# Reading the interface between a minibinder and a phosphoesterase

The target was a phosphoesterase from the PVC group of bacteria, possibly one domain of a larger protein. Its binding site spread across strands, loops and helices, with a hydrophobic patch bordered by acidic side chains and exposed backbone. The binder was a 63-residue helical miniprotein.

Target sequence: MRIGVVSDSHGKRGALKNALALLVSKHIDAVLHCGDLCCTSCLRLLDKLDVPAWLVAGNMDSHLDGLDHAVERSAVTFSYSSVEIPLENGAYLVATHGHDEALLASLIGGEHFPYICHGHTHRARDERVGSTRIVCPGALCGPRHPSFPTVALLDTSEDRVTFFNILHPDRLVTV

Starting binder: MTFEELLEEALARAKKFGFSKKHRKLRKELLKESGKGLSEREVRRLIFRVFKKVYNIAFAERQ

Backbone model:
Amino acid sequence: MRIGVVSDSHGKRGALKNALALLVSKHIDAVLHCGDLCCTSCLRLLDKLDVPAWLVAGNMDSHLDGLDHAVERSAVTFSYSSVEIPLENGAYLVATHGHDEALLASLIGGEHFPYICHGHTHRARDERVGSTRIVCPGALCGPRHPSFPTVALLDTSEDRVTFFNILHPDRLVTV
Amino acid sequence: MTFEELLEEALARAKKFGFSKKHRKLRKELLKESGKGLSEREVRRLIFRVFKKVYNIAFAERQ
């Protein structure tokens, strides 16, 4: 299964739109936004895609009062704490934003998930801890490392993670 | 695309998510809209809303 992963768009509608278009061009099966959407109207960019979409709330999303209503009216699957994407092999990818550090640590330590995705740090991450692969796509807004906006493509059937610089999509990104 | 072609596309997509136990429910929900004269865009939007509904039921049952 090919999963497009984005995070921390912080109301940057244009950056989110371009990131999603890039991921769609990679023939994804699903999209995951790991939180800090920060813009209730940006939900429509996920809702309009021709693939299922998951969104988990970031720390900056708790003050978006219209978000609950917008999510209910959308096809986007949402949670304030974590979302789980079913995989073809019957396993699950879990995602949480990562501002709840105890929750992220519990998910890692539990070893129930082959993949954990998160955001919050604004740092691209691809790390193996026990039987779990931990992925952060980086940030679309205020990226720390790399210092440019990134997205991740997770291929669960091949156990491959690829990062893209959305400003220069043909350049290699080393994480 | 016909309603039946869009239904087949939706069912093929649902198989990728391991919803084999919920595949029958997804088909049943989508077939309720057969013959209503929906546009292709309206059918696609419906497909993803029904997918979300089936997903939420499956997720709740896992918890």
């Amino acid at each position: 299964m090919r999963i497009g992963v984005v995070s921390d768009s912080h109301g940057k509608r244009g950056a989110l739109k371009n990131a999603l278009a890039l991921l769609v061009s990679k023939h994804i099966d699903a999209v995951l936004h790991c939180g800090d959407l920060c813009c209730t109207s940006c939900l429509r960019l996920l809702d309009k895609l021709d693939v299922p979409a998951w969104l988990v709330a970031g720390n900056m999303d708790s003050h978006l009062d219209g978000l609950d209503h917008a999510v209910e009216r959308s096809a986007v699957t949402f949670s304030y704490s974590s979302v789980e994407i079913p995989l073809e092999n019957g396993a699950y990818l879990v995602a949480t934003h990562g501002h709840d550090e105890a929750l992220l640590a519990s998910l890692i330590g539990g070893e129930h998930f082959p993949y954990i995705c998160h955001g919050h740090t604004h740092r691209a991450r691809d790390e193996r801890v026990g039987s779990t692969r931990i992925v952060c796509p980086g940030a679309l807004c205020g990226p720390r490392h790399p210092s440019f906006p990134t997205v991740a493509l997770l291929d669960t059937s091949e156990d491959r993670v690829t990062f893209f610089n959305i400003l220069h999509p043909d350049r290699l990104v080393t994480v | 695309m016909t309603f039946e072609e869009l239904l087949e596309e939706a069912l093929a997509r649902a198989k990728k998510f391991g919803f084999s136990k919920k595949h029958r429910k997804l088909r049943k929900e989508l077939l309720k809209e057969s013959g209503k004269g929906l546009s292709e865009r309206e059918v696609r939007r419906l497909i993803f809303r029904v997918f979300k509904k089936v997903y939420n039921i499956a997720f709740a049952e896992r918890q």

Nothing here was measured: the structures were predicted, and each change's effect was inferred from how the model judged the interface.

Binder helices 1 and 3 made most of the contacts, covering the target's P52, W54 and P86 with aromatic side chains. Each mutant was built from the best design so far and compared with it. All replacements were in the binder.

## 1. F48M/F51S

Both phenylalanines sat on helix 3, F48 against target D50, V51 and P52, and F51 against P52 and W54. Predicted binding was sharply reduced. The model could not place the mutant reliably, perhaps because serine left the hydrophobic patch uncovered, though the methionine may also have contributed.

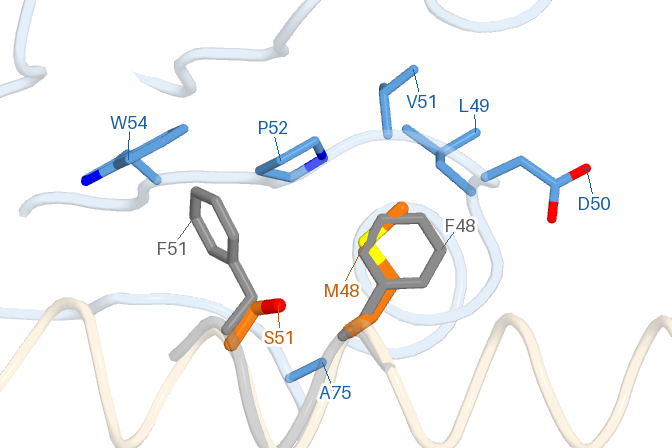
F48M/F51S near target D50, V51, P52 and W54, with old side chains in gray, new ones in orange and target residues in blue. Each close-up shows one of several predicted models, with close polar atoms joined by dashes; the text counts only contacts that most of the models share.

## 2. R49Y/R62V

On helix 3, R49 hydrogen-bonded to the target's R73 backbone and touched A75, while R62 formed a salt bridge with target E84 and leaned on Y92. Computed binding went far down, leaving no trustworthy complex. Valine cannot form a salt bridge, and tyrosine may have been too rigid to reach the backbone.

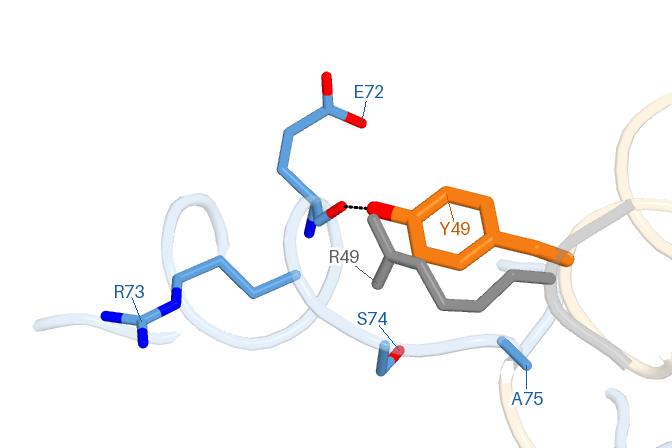
R49Y beside target R73, S74 and A75.

## 3. F17H/F19V/F51L

F17, on helix 1, nestled among target M1, A30, P52, W54, I85 and P86. F19, on helix 2, touched target P86, and F51 covered P52 and W54. This was a much poorer predicted binder, with an uncertain position on the target. Shrinking all three rings or trading them for branched chains probably weakened the hydrophobic center.

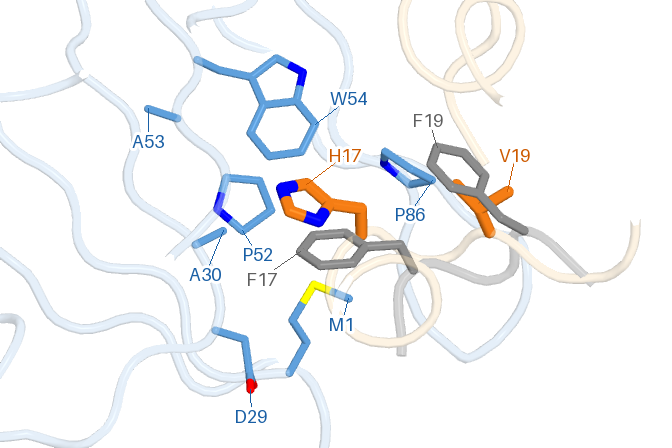
F17H/F19V laid onto the earlier design's pose, near target P52, W54 and P86.

## 4. F17M/K52F

F17 filled its hydrophobic pocket, while K52 on helix 3 hydrogen-bonded to the target backbone at V71, S74 and V76. Predicted binding fell steeply, and no dependable arrangement emerged. A lysine's ammonium group suits a cluster of backbone carbonyls, to which phenylalanine can donate no hydrogen bonds. Methionine may also have filled the pocket less well.

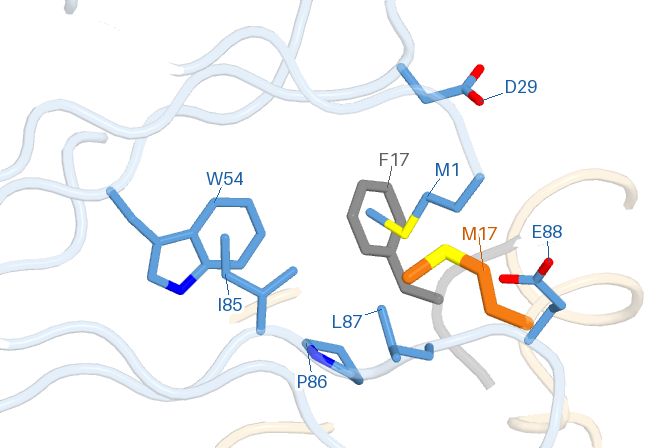
F17M among target M1, W54, I85 and P86.

## 5. F19Y/F48Y

Each replacement added a hydroxyl to a ring: F19 had rested on target P86, and F48 on the target's D50–P52 loop. The result was a large drop in computed binding. With the binder's placement unresolved, a crowded or unpaired hydroxyl was only a possible explanation.

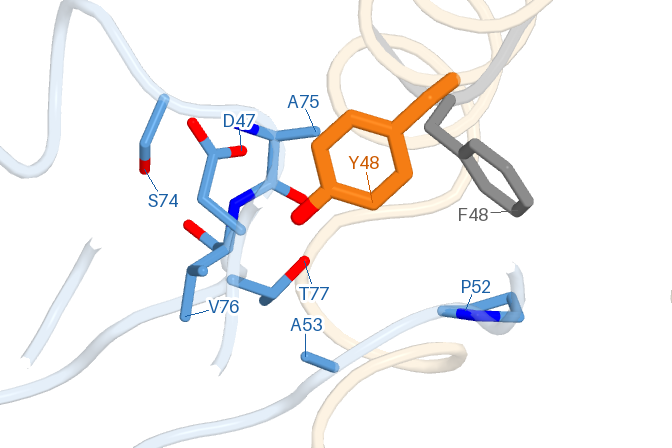
F48Y laid onto the earlier design's pose, near target P52, S74 and A75.

## 6. F19Y/N56S

F19, the neighbor of target P86, again became tyrosine, this time alongside a change at N56, which only grazed target T77 from helix 3. Predicted binding was greatly reduced, and the model settled on no clear complex. Its presence in both this mutant and the last made F19Y the likelier cause, though it was never tested alone.

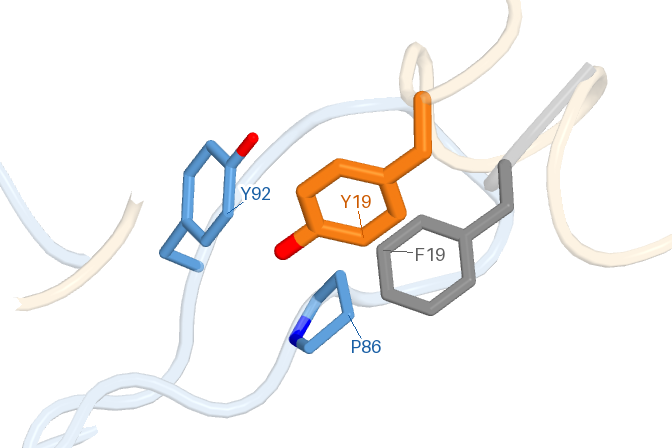
F19Y near target P86 and Y92.

## 7. F48K/F51L/Q63R

F48 and F51 flanked target P52, and the binder's terminal Q63 brushed target E84. The mutant was a far poorer predicted binder and could not be positioned with confidence. As in mutant 3, leucine may have been an inadequate substitute for a flat ring against the target's proline and tryptophan.

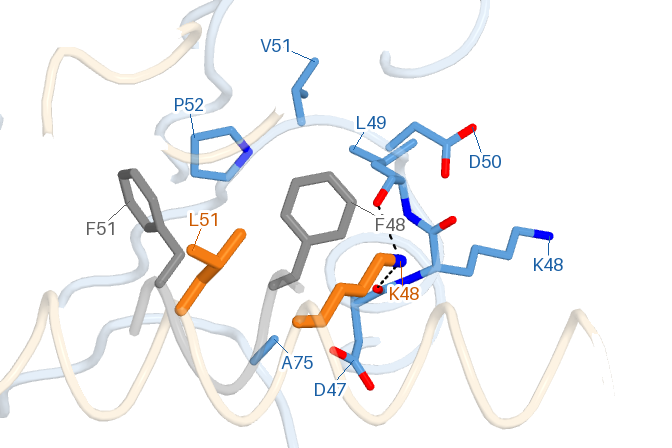
F48K/F51L near target D50, V51 and P52.

## 8. K16R/F51Y

K16, on helix 1, formed a salt bridge with target D29 and touched E88, while F51 lay on the hydrophobic patch. Both replacements were conservative. Computed binding dropped heavily, with no reliable structure of the pair. Since arginine retained the charge, a poorly accommodated hydroxyl at binder position 51 was a plausible but unproven cause.

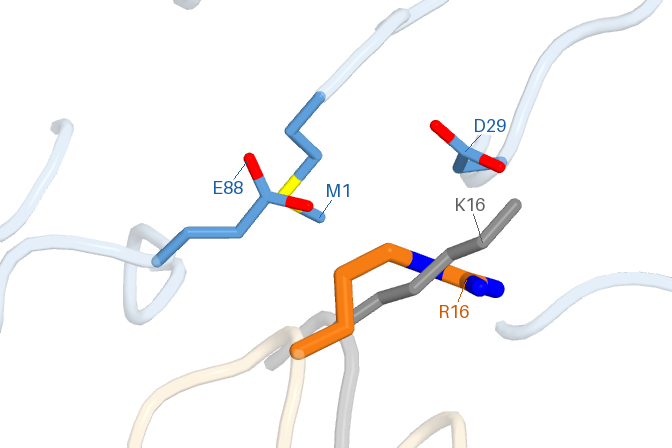
K16R beside target D29 and E88.

## 9. F48N/I57E

F48 lay against target D50, V51 and P52, whereas I57, further along helix 3, had no lasting target contact. Predicted binding improved, and both replacements were carried forward.

N48 hydrogen-bonded to the target's L49 backbone, while E57 stayed off the interface and binder Y55 stopped packing on target E84. A smaller side chain may have suited this loop's exposed backbone better than a bulky ring, although I57E could have shared the credit.

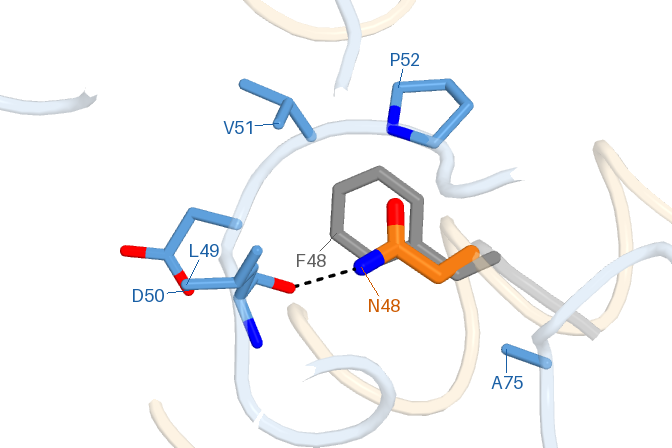
F48N alongside target L49, D50, V51 and P52.

## 10. L26I/N48G

L26, on helix 2, made no persistent contact with the target, and N48 held its hydrogen bond to target L49. Computed binding went up, making this the best design so far.

I26 remained away from the target, and G48 only skimmed target A75. Binder R45 gained a salt bridge with target D47, while binder K16 lost a backbone hydrogen bond with target E88. The asparagine's bond was evidently dispensable, and removing the side chain may have let helix 3 settle differently, but the two replacements were not separated.

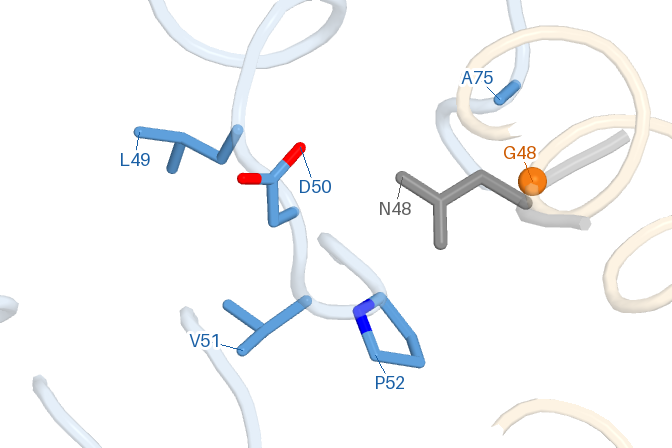
N48G near target L49, P52 and A75.

## 11. K16P/F59Y

K16 paired with target D29, and F59, late in helix 3, rested on target E84. Predicted binding was reduced by a wide margin.

Y59 kept the E84 contact, P16 made a backbone hydrogen bond with target E88, and binder R13 gained packing against target D50. The D29 salt bridge was gone, however. That loss, together with proline's tendency to distort helices, probably outweighed the gains.

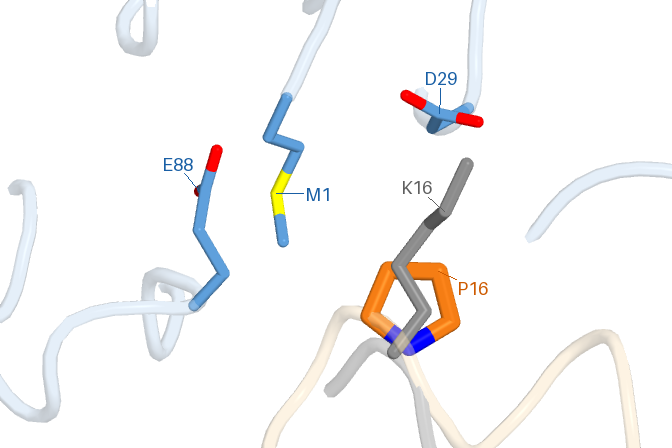
K16P beside target D29 and E88.

## 12. R49H/R62L

R49 reached the target's R73 backbone, and R62 paired with target E84. Replacing them gave a much poorer predicted binder with no well-defined placement. The echo of mutant 2 suggested that at least one arginine mattered for its reach or charge, without revealing which.

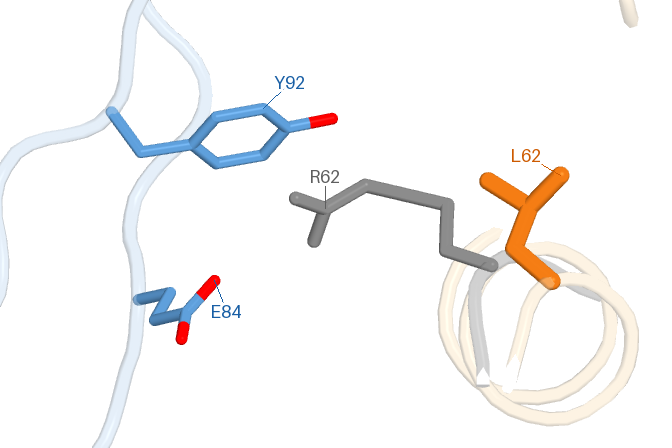
R62L laid onto the earlier design's pose, beside target E84 and Y92.

## 13. R13N/F17L/F59R

R13, on helix 1, hydrogen-bonded to the target's D50 backbone and touched P52. F17 occupied the pocket, and F59 lay on target E84. Computed binding went down sharply.

N13 no longer held onto the target. L17 touched target M1, D29 and P52 but missed A30, W54 and P86, and binder F51 also lost W54. R59 found the target's S82 backbone and binder Y55 regained E84, which apparently could not make up for the thinner hydrophobic packing and the lost R13 contacts.

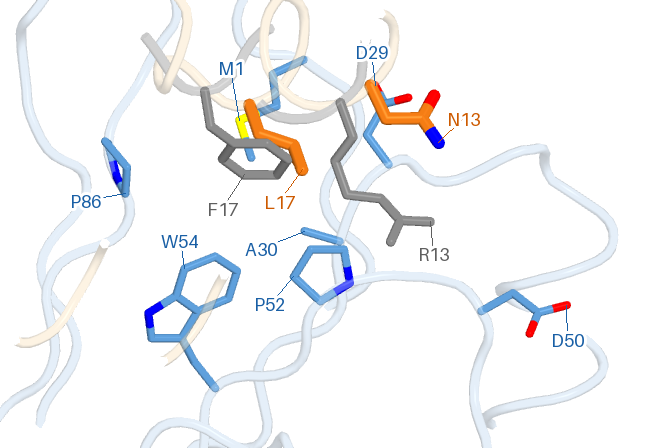
F17L/R13N near target D50, P52, W54 and P86.

## 14. F17Y/R44K

F17 was surrounded by largely nonpolar target residues, while R44 on helix 3 made only glancing contact with target D50. Predicted binding suffered badly, and the modelled complex became unreliable. Because R44K was a mild, peripheral replacement, the likelier problem was a hydroxyl forced into the pocket.

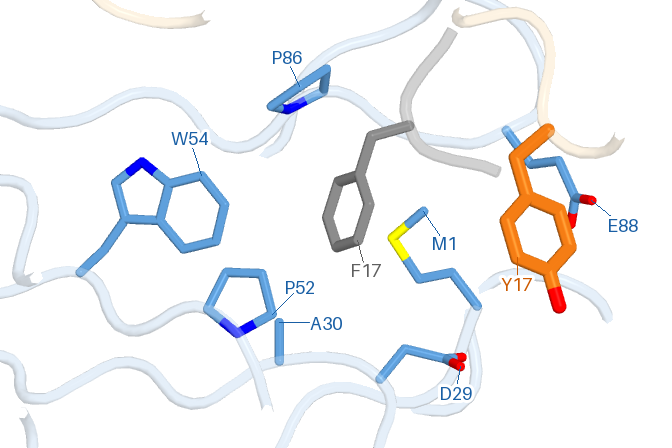
F17Y laid onto the earlier design's pose, among target M1, A30, P52, W54 and P86.

## 15. F19W/K52R

F19 touched target P86, and K52 bonded to the target backbone at V71, S74 and V76. This mutant was a poorer predicted binder.

W19 kept P86, and R52 retained the lysine's bonds while also reaching target E72 and T77. Binder K16, R44 and R45 gained contacts too, but binder F51 lost target W54. The larger side chains may have shifted the binder enough to trade central packing for less valuable contacts at the edges.

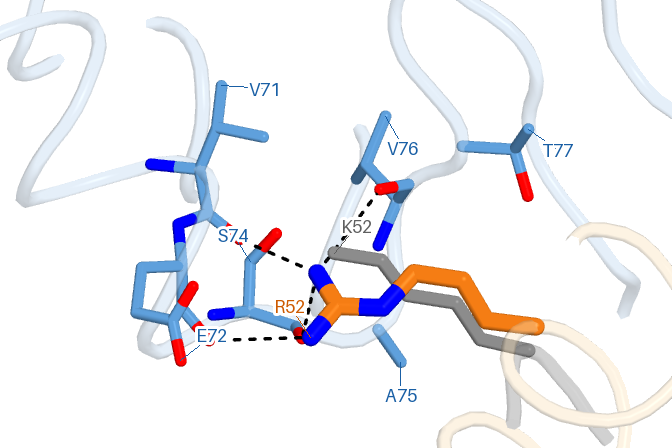
K52R with target V71, E72, S74, V76 and T77.

## 16. E29K/G48N/R49K

Binder E29, on helix 2, had no stable target partner. G48 grazed target A75, and R49 bonded to the target's R73 backbone. Predicted binding was essentially unchanged, so the replacements were not kept.

N48 restored the bond to target L49, K49 reproduced the arginine's contacts, and K29 stayed clear of the target. Lysine seemed a workable substitute at position 49, though opposing effects could have cancelled.

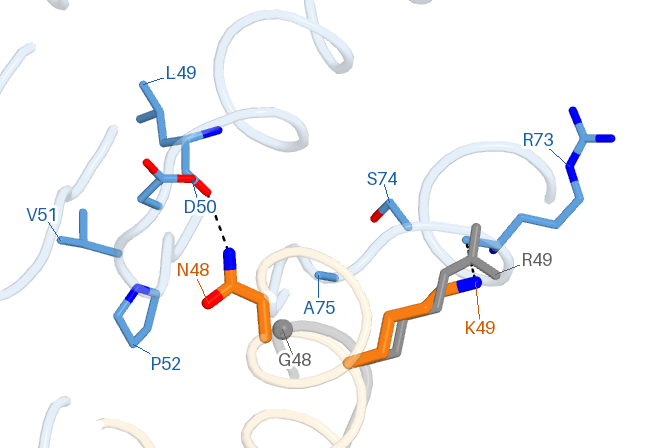
R49K/G48N near target L49, R73 and A75.

## 17. F17Y/R45H/Y55F

F17 sat in the pocket, and R45 paired with target D47. Y55, on helix 3, covered target W54, T77 and P86 and hydrogen-bonded to the E84 backbone. Computed binding plunged, leaving the binder's position in doubt. F17Y had fared poorly in mutant 14, but weakening the salt bridge and removing Y55's hydroxyl were also plausible causes.

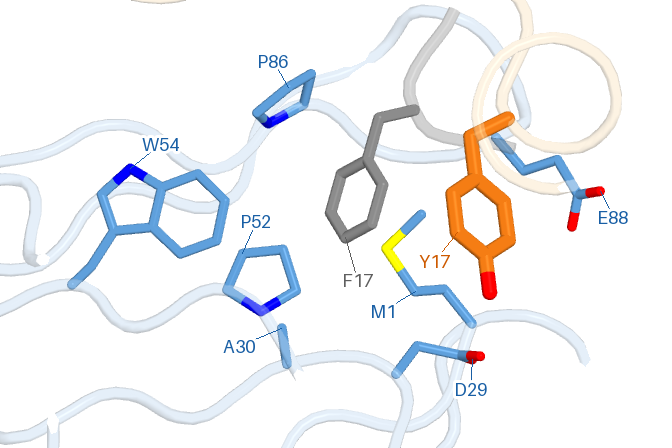
F17Y laid onto the earlier design's pose, near target P52, W54 and P86.

## 18. H23E/E29K/G48N

Neither H23 nor E29, both on binder helix 2, had a lasting target contact, and G48 only brushed target A75. Predicted binding was improved, and all three replacements were kept.

N48 again bonded to the target's L49 backbone, while E23 and K29 remained off the interface. Mutant 16 had shared E29K/G48N without a gain, so adding H23E, keeping R49, or both made the difference. The contacts did not explain why.

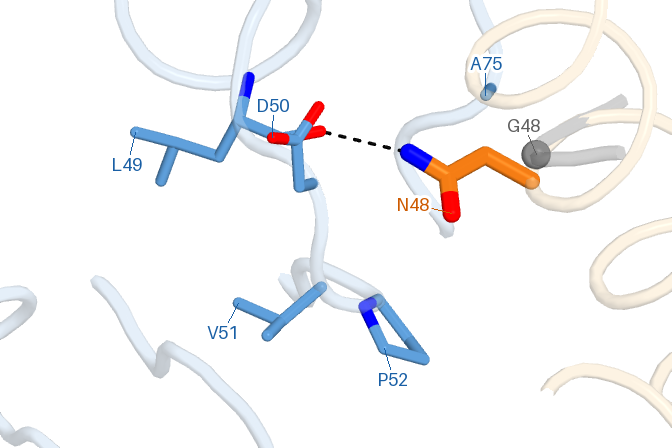
G48N beside target L49, D50, V51 and P52.

## What this target wants from a binder

Mutant 18 was the best overall and a far better predicted binder than the starting design, with a confidently modelled interface. It carried H23E/L26I/E29K/F48N/I57E.

Final binder: MTFEELLEEALARAKKFGFSKKERKIRKKLLKESGKGLSEREVRRLINRVFKKVYNEAFAERQ

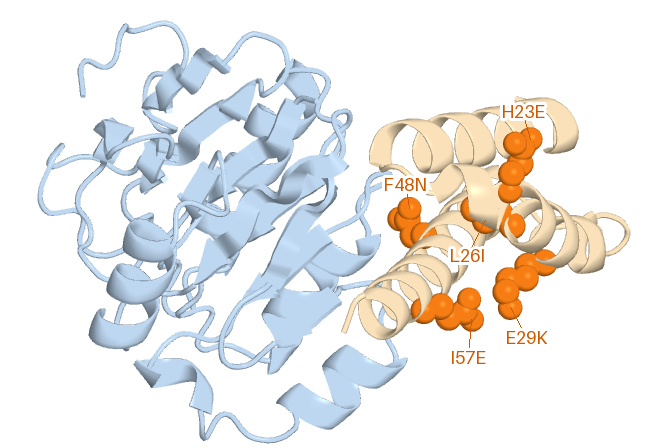
The final complex, with the target in pale blue, the binder in pale orange and side chains that differ from the start as orange spheres.

The predictions favored an aromatic center over the target's P52, W54 and P86: phenylalanine at binder positions 17, 19 and 51, and tyrosine at 55, where it also bonded to the target's E84 backbone. Binder F59 extended the packing onto E84.

Around that center, they favored long, positively charged side chains. Binder K16, R45 and R62 paired with target D29, D47 and E84, respectively, while binder R13, R49 and K52 hydrogen-bonded to exposed target backbone. Position 48 did best with something small, either asparagine or glycine.

The changes to avoid, by these predictions, were shrinking or enlarging the central phenylalanines, giving them hydroxyls, placing proline at 16, and stripping the rim of its positive charges. Every mutant combined replacements, so these patterns were better supported than a verdict on any single residue.